The binder covered one face of a long helix in a helicase from Frankiaceae. That face ran from a cluster of arginines, through a hydrophobic middle, to an acidic end, beside which lay a loop and another helix bearing aromatic residues. The outcomes below rest on computed structures and predicted interface quality, with nothing measured experimentally.

Target sequence: MNNEPQIAAADRARRRERLEHSVQQLSDAQVQADEDEFRLGLAALREFSHNHGHTRVPDGQLDPSGFPLATWVAGQRVAHLEDRLPPARRSALERIPGWQWEPATQR

Starting binder: QSSDTELIKEFKKLIGRAEERLEMLTKKGKIVIAKALSNVMEELEEFEFDEDDDEDEISELYNNLKILLKKLKSQ

A model of the two together, with the target as the first chain:
């Protein structure tokens, strides 16, 4: 015996659950990529600071691995200005030697 | 009033987030996100949106997802 209306509703509910699960997986992938990006940017900035004695990364500067360090740094400064930077990320950047939220004007 | 509205909102948020970060993503990150996005698009093709849902909004969503996937797969 088959309850066609109940079966159709159950089928749609299962498709909805699969779609929602796949959307959650996409969301999780983006969260992980964002965290990986921050760790990579922080490491690149630390190396730049070590090599140059400051964190005034030139426009267009890439990390040796191809990471767009200049763009990433600018993004962190903008996020801070807009109060969007989590406290842990703020602290991590502030521990980098030579870090400034508003770099001094160059001569 | 459909729960599909909240699902569409989540899609728009994920697309926007990925587009804002596209230049920052590592090659590995792009591959992982592209695979997850492809799975979403496969499930989305099998999903039946409510008749009350805005067909133009849904069409735009599909197009934006396709565009994002192409961007993730480019060099």
């Amino acid at each position: 015996m088959n309850n066609e209306p109940q079966i159709a509703a159950a089928d749609r509910a299962r498709r909805r659950e699969r779609l929602e699960h796949s959307v959650q997986q996409l969301s999780d992938a983006q969260v992980q990529a964002d965290e990986d990006e921050f760790r990579l940017g922080l490491a690149a900035l630390r190396e730049f600071s070590h090599n140059h004695g400051h964190t005034r990364v030139p426009d267009g500067q890439l990390d040796p691995s191809g990471f767009p360090l200049a763009t990433w740094v600018a993004g962190q400064r903008v996020a801070h200005l807009e109060d969007r930077l989590p406290p842990a990320r703020r602290s991590a950047l502030e521990r980098i030697p030579g870090w400034q939220w508003e770099p001094a004007t160059q001569r | 009033q459909s729960s599909d509205t909240e699902l569409i909102k989540e899609f728009k948020k994920l697309i926007g987030r990925a587009e804002e970060r596209l230049e920052m993503l590592t090659k590995k990150g792009k591959i992982v996100i592209a695979k997850a996005l492809s799975n979403v698009m496969e499930e989305l093709e099998e999903f039946e949106f409510d008749e009350d849902d805005d067909e133009d909004e849904i069409s735009e969503l599909y197009n934006n997802l396709k565009i994002l996937l192409k961007k993730l797969k480019s060099q």

The binder laid two helices along this surface. Its L7, F11, L14, V40 and L44 covered the target's central strip of L19, V23 and L26. At one end, binder D4, E43 and E46 paired with target arginines, and at the other, binder R21 paired with target E37.

## Trial 1: I33M+A36W

In the binder's second helix, I33 rested on target A29 and Q30, and A36 on target L26. With both enlarged, predicted binding was weaker. M33 added a contact with target L26, and W36 spread over Q25, L26 and A29, while binder L14 lost touch with L26. The added bulk may have crowded the existing packing.

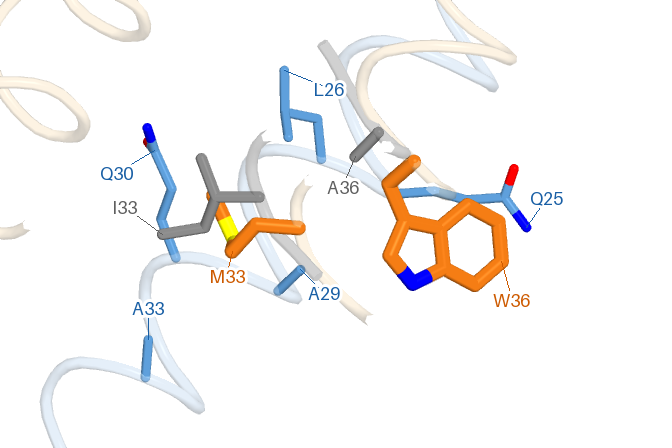
I33M+A36W beside target Q25, L26, A29, Q30 and A33, with old side chains in gray, new ones in orange and target residues in blue. In every panel, a dashed line is a polar contact in that particular model; some don't hold up in repeat predictions, and the text doesn't count them.

## Trial 2: E23Q+A36D

Binder E23 only grazed target P68, whereas A36 sat against target L26. The pair of mutations was predicted to impair binding severely, and no reliable bound arrangement emerged. Burying an aspartate against leucine, without a partner for its charge, was the likelier cause, although neither mutation was tested alone. The starting design remained the running best.

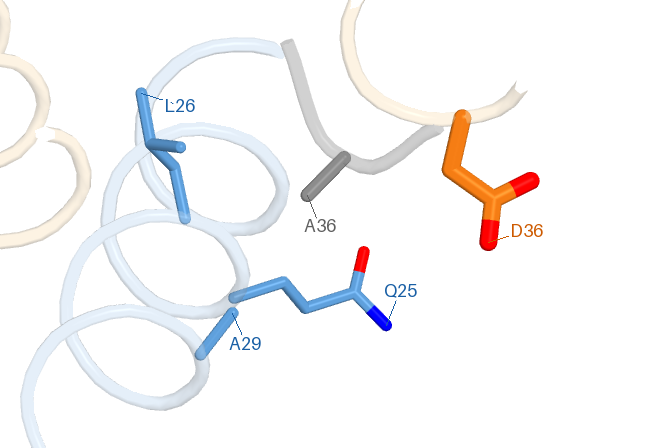
A36D, with the variant laid onto the earlier design's pose, near target Q25, L26 and A29.

## Trial 3: S2M+G29N

Neither binder S2, near the N-terminus, nor G29, early in the second helix, made a lasting contact with the target. Predicted affinity was higher, and this variant became the running best. The backbone of M2 hydrogen-bonded to target R16, while N29 lay against target A33 and hydrogen-bonded to D36. These new attachments at opposite ends of the interface could each have contributed.

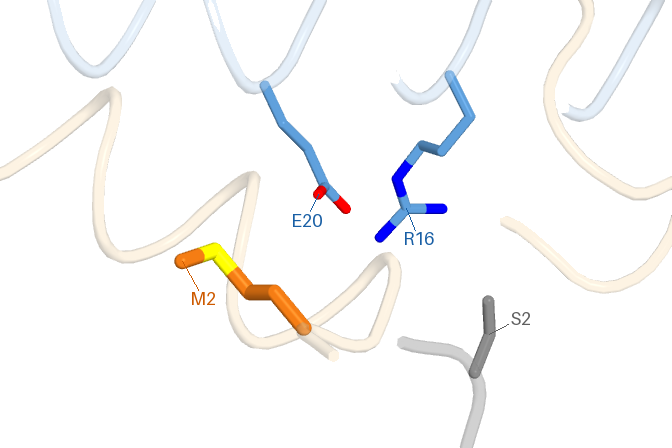
S2M near target R16 and E20, with the old binder laid onto the new pose.

## Trial 4: M24E+F47A

Binder M24 nestled against target E37, P68 and W72, and binder F47 covered target R12, R15, R16 and L19. Replacing both was predicted to destabilize the complex. E24 brought a negative charge close to target E37, and A47 scarcely reached L19. Charge repulsion and lost aromatic packing were both plausible causes, and the trial could not separate them.

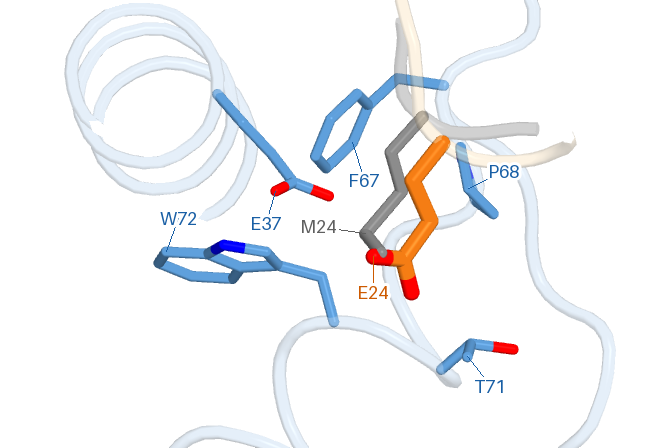
M24E among target E37, F67, P68, T71 and W72.

## Trial 5: S3D

Binder S3 hydrogen-bonded to target R16 through its backbone. Aspartate left predicted binding essentially unchanged. D3 only brushed R16, so placing an acid near this arginine did not produce a salt bridge.

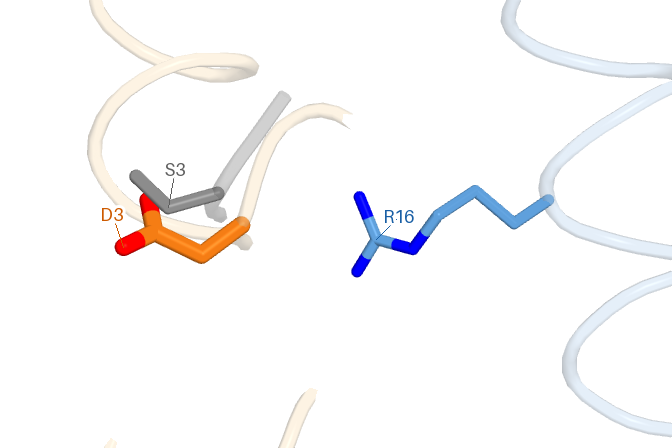
S3D beside target R16.

## Trial 6: N29Y

Binder N29 touched target A33 and hydrogen-bonded to D36. With tyrosine there, predicted binding was much weaker. Y29 nevertheless kept both interactions and also packed against D36, so the contacts did not explain the loss. The large ring may have been hard to accommodate.

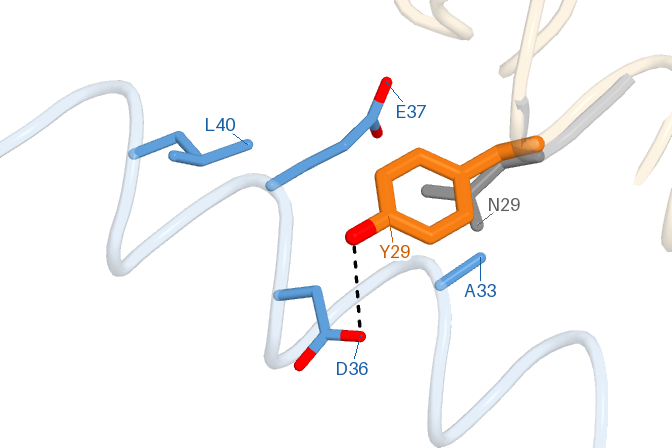
N29Y near target A33, D36, E37 and L40, with the old binder laid onto the new pose.

## Trial 7: N29I

The same asparagine, with its contacts to target A33 and D36, was next replaced by isoleucine. This mutation was expected to reduce affinity sharply. I29 leaned on both residues but offered no hydrogen bond, and binder I33 lost contact with target A29. Since tyrosine had kept the bond and also fared poorly, the size or backbone preferences of asparagine probably mattered too.

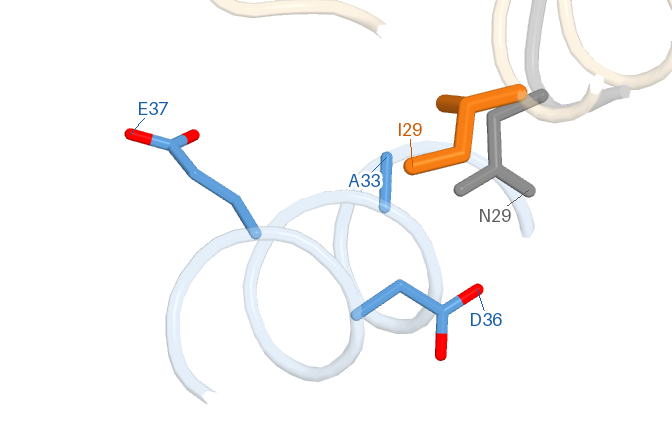
N29I near target A33, D36 and E37.

## Trial 8: E48K

Binder E48, in the loop after the second helix, lay at the fringe of target R12 and R15. Reversing its charge made no appreciable difference to predicted affinity. K48 hydrogen-bonded to R12 through its backbone, an interaction that does not require a particular side chain.

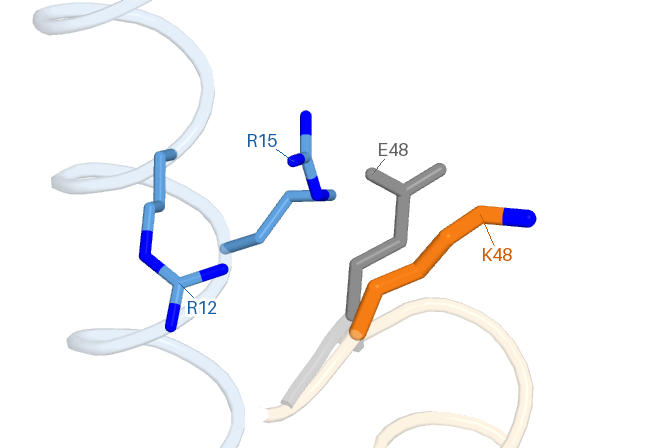
E48K beside target R12 and R15.

## Trial 9: E48D

Binder E48, still only skirting target R12 and R15, was shortened to aspartate. Predicted binding stayed about the same. D48 formed a backbone hydrogen bond to R12 and a salt bridge with R15. That either charge served equally suggested an exposed position, where water weakens ionic interactions.

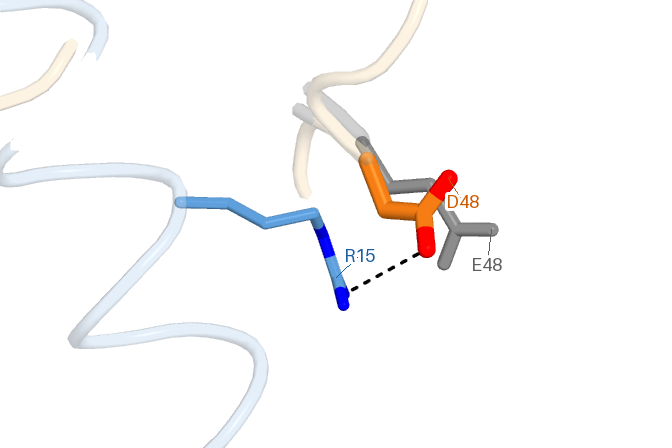
E48D beside target R15.

## Trial 10: D50E

Binder D50, in the same loop, formed a salt bridge with target R12. Lengthening it was predicted neither to stabilize nor to destabilize the complex. E50 kept the bridge and added some packing against R12, whose flexible side chain could presumably meet either acid.

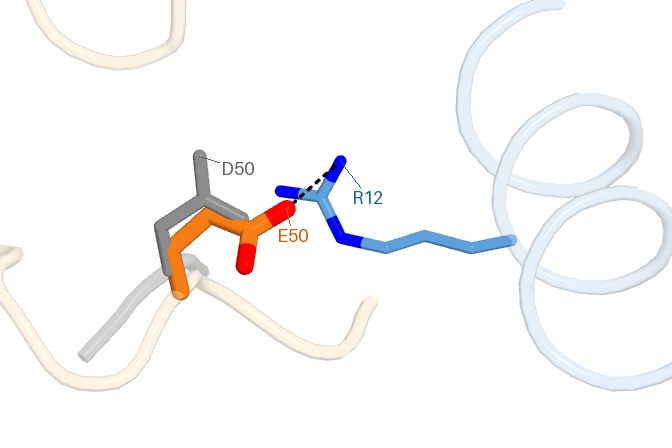
D50E beside target R12.

## Trial 11: L14Q

In the binder's first helix, L14 lay against target L26 and S27, with a backbone hydrogen bond to Q30. The glutamine variant matched the running best in predicted affinity. Q14 preserved these contacts and added a side-chain hydrogen bond to Q30, which may have offset the loss of hydrophobic character.

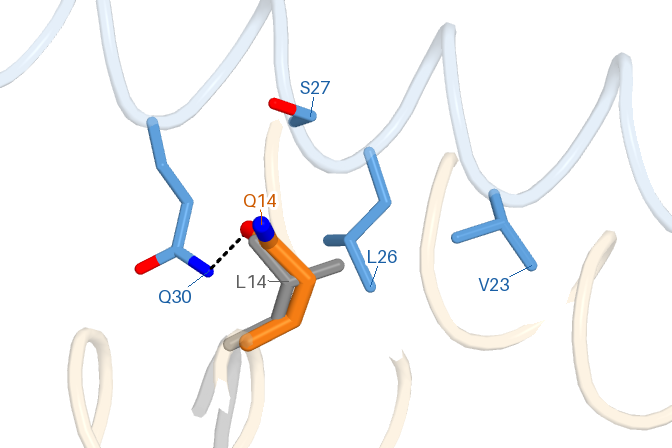
L14Q near target V23, L26, S27 and Q30.

## Trial 12: I33M

Binder I33, resting on target A29 and Q30, was now mutated alone. Predicted binding hardly changed, and M33 touched the same two residues. This pointed to A36W, alone or combined with methionine, as the likely source of the loss in trial 1.

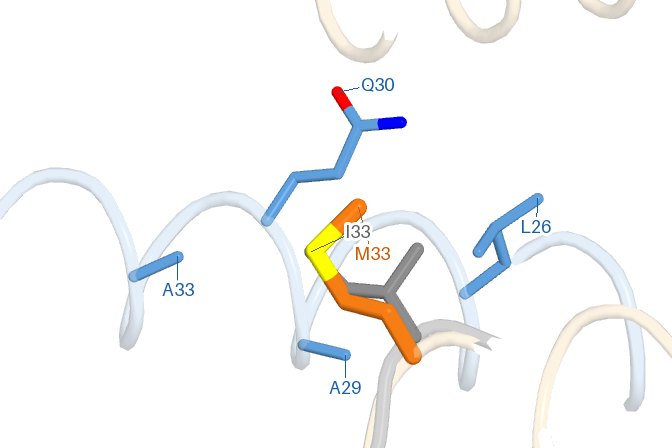
I33M near target L26, A29, Q30 and A33.

## Trial 13: L14I+L44K

Binder L14 packed against target L26 and S27, and binder L44 against target L19. Predicted affinity was far lower for the double mutant. I14 kept L26 but lost S27, and K44 made no sustained contact with the target. Putting a charge into the hydrophobic cover of L19, near the target's arginines, seemed the more damaging change, though the branching of isoleucine could also have mattered.

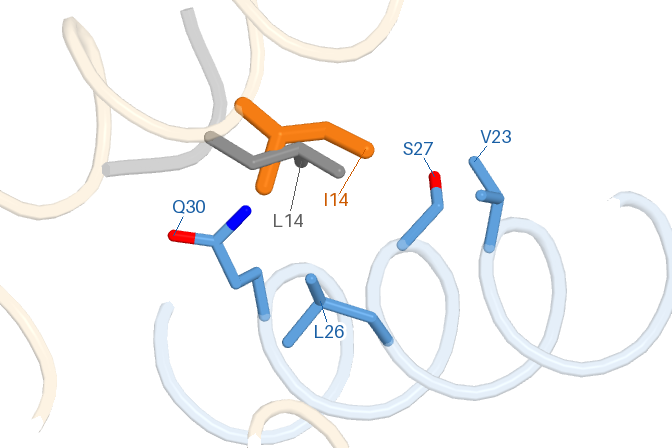
L14I near target V23, L26, S27 and Q30.

## Trial 14: M24F

Binder M24, at the end of the first helix, touched target E37, P68 and W72. Phenylalanine was predicted to improve binding, and the variant became the running best. F24 kept those partners and also reached target F67 and T71. A rigid aromatic ring probably filled this largely nonpolar patch better than a flexible methionine. Nearby, binder R17 replaced R21 in a salt bridge with target D34.

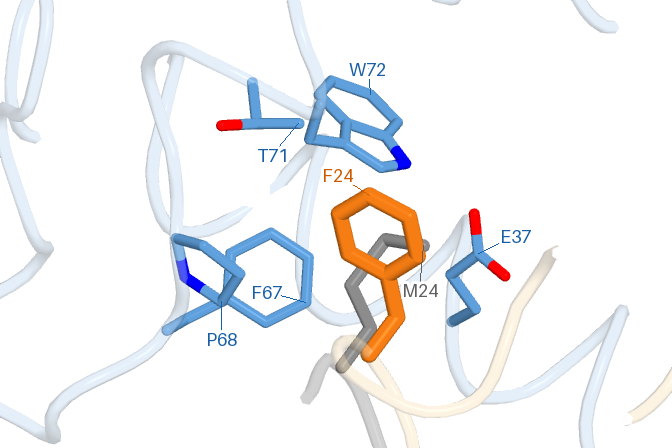
M24F among target E37, F67, P68, T71 and W72.

## Trial 15: L25R

Binder L25, in the turn between the first two helices, made only glancing contact with target A33. Arginine left predicted affinity much as it was. Yet R25 packed against A33, hydrogen-bonded to its backbone and formed salt bridges with target D34 and E37. Those acids already had binder arginines as partners, which may have limited the value of another.

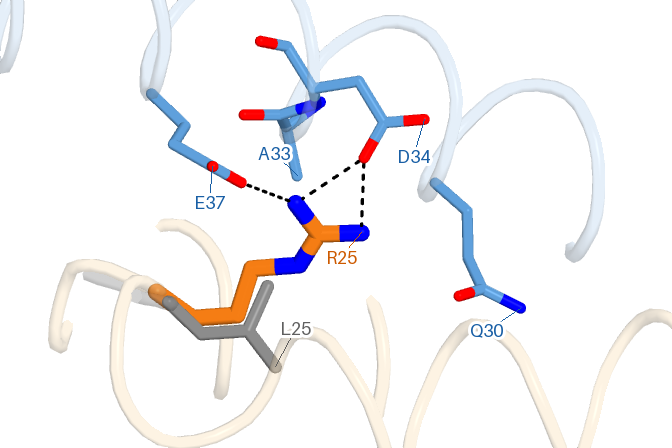
L25R near target Q30, A33, D34 and E37.

## Trial 16: R21K+E43D

Binder R21 paired with target E37, while binder E43 lay against target R18 and L19 and formed a salt bridge with R18. Together, the mutations had no clear effect on predicted binding. K21 kept its ion pair, and D43 traded its own for a hydrogen bond to target S22. With both charges preserved, these sites seemed tolerant of altered geometry.

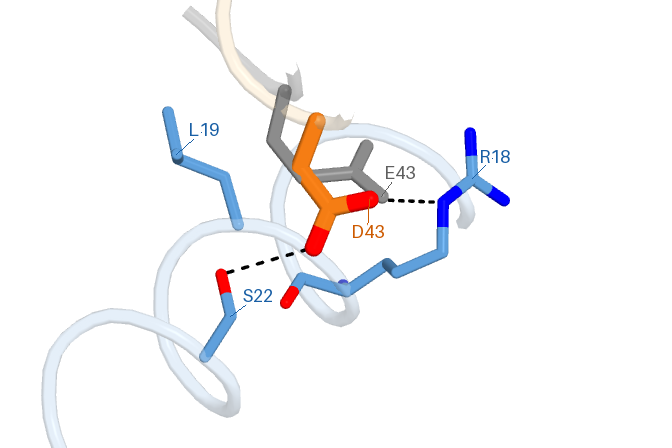
E43D near target R18, L19 and S22.

## Trial 17: E23D

Binder E23 lay just within reach of target P68 and T71. Shortening it was expected neither to enhance nor to reduce affinity. D23 merely grazed P68, consistent with a position at the rim of the interface.

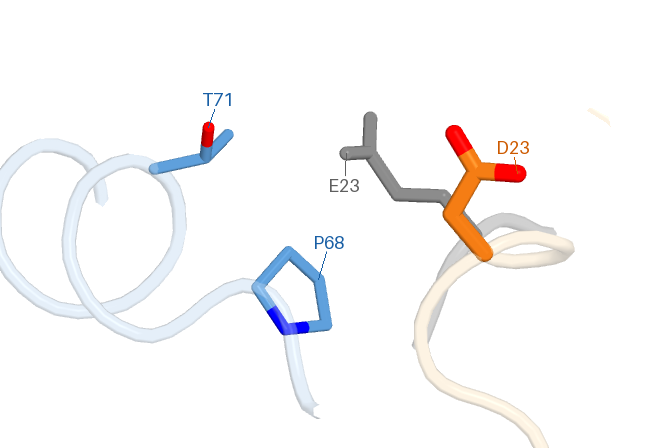
E23D near target P68 and T71.

## Trial 18: Q1S+E23A

Binder Q1 brushed target E20, and binder E23 skirted target P68 and T71. Predicted binding held steady with both side chains trimmed. S1 and A23 remained marginal contacts, so the original residues had probably contributed little.

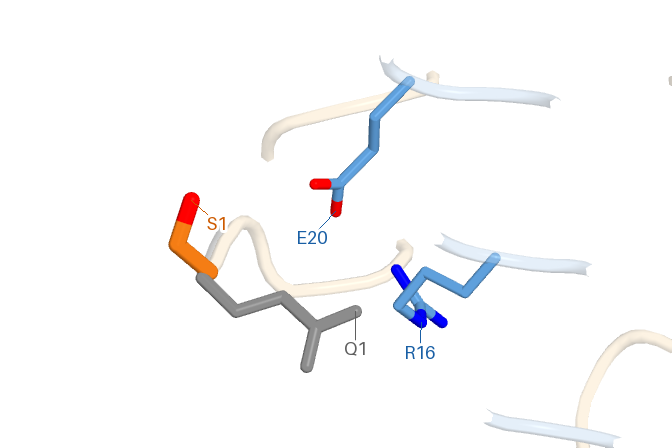
Q1S near target R16 and E20.

## Trial 19: M2A+E23L

Binder M2 hydrogen-bonded to target R16 through its backbone, and binder E23 had only slight contact with target P68 and T71. Predicted affinity was comparable to that of the running best. A2 lost contact with the target, while L23 packed against P68 and T71. Either these effects cancelled or neither mattered much, the latter hinting that G29N had supplied the gain in trial 3.

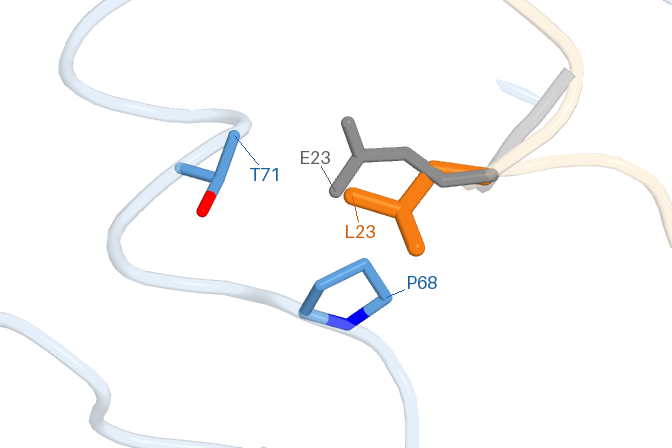
E23L near target P68 and T71.

## The resulting design

The best design overall came from trial 14 and carried S2M+G29N+M24F. Its predicted binding was much stronger than that of the starting binder, and its interface was modelled with confidence.

Final binder: QMSDTELIKEFKKLIGRAEERLEFLTKKNKIVIAKALSNVMEELEEFEFDEDDDEDEISELYNNLKILLKKLKSQ

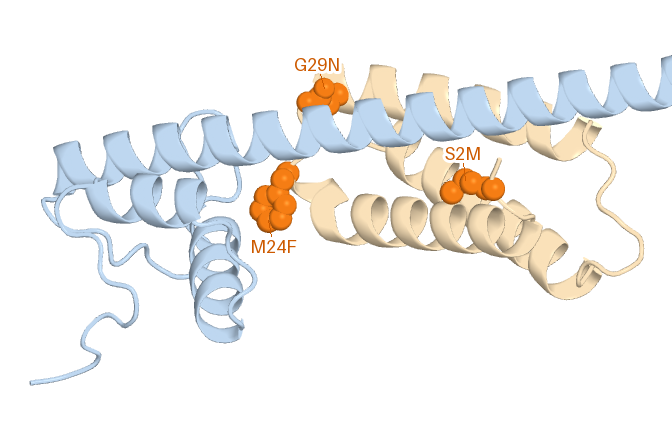
The whole final complex, with the target in pale blue, the binder in pale orange and the side chains that differ from the start as orange spheres.

## What the target wants from a binder

The predictions favored hydrophobic cover for target L19, V23 and L26, supplied by binder L7, F11, L14, A36, V40 and L44, with F47 extending over the arginine cluster. Glutamine was also accommodated at binder position 14. The clearest preferences lay at the acidic end: phenylalanine at binder position 24, against target F67, P68 and W72, and asparagine at position 29, facing target A33 and D36.

Around this core, the final model placed binder acids D4, E43, E46 and D50 by the target's arginines, and binder R17 and R21 by target D34 and E37. Extra salt bridges brought no clear predicted gain, and binder positions 1, 2, 3, 23, 25 and 48 tolerated substitution.

The predictions argued against tyrosine or isoleucine at binder position 29. Less certainly, because these mutations came in pairs, they also disfavored bulk or negative charge at 36, an acid at 24, lysine at 44 and loss of the ring at 47.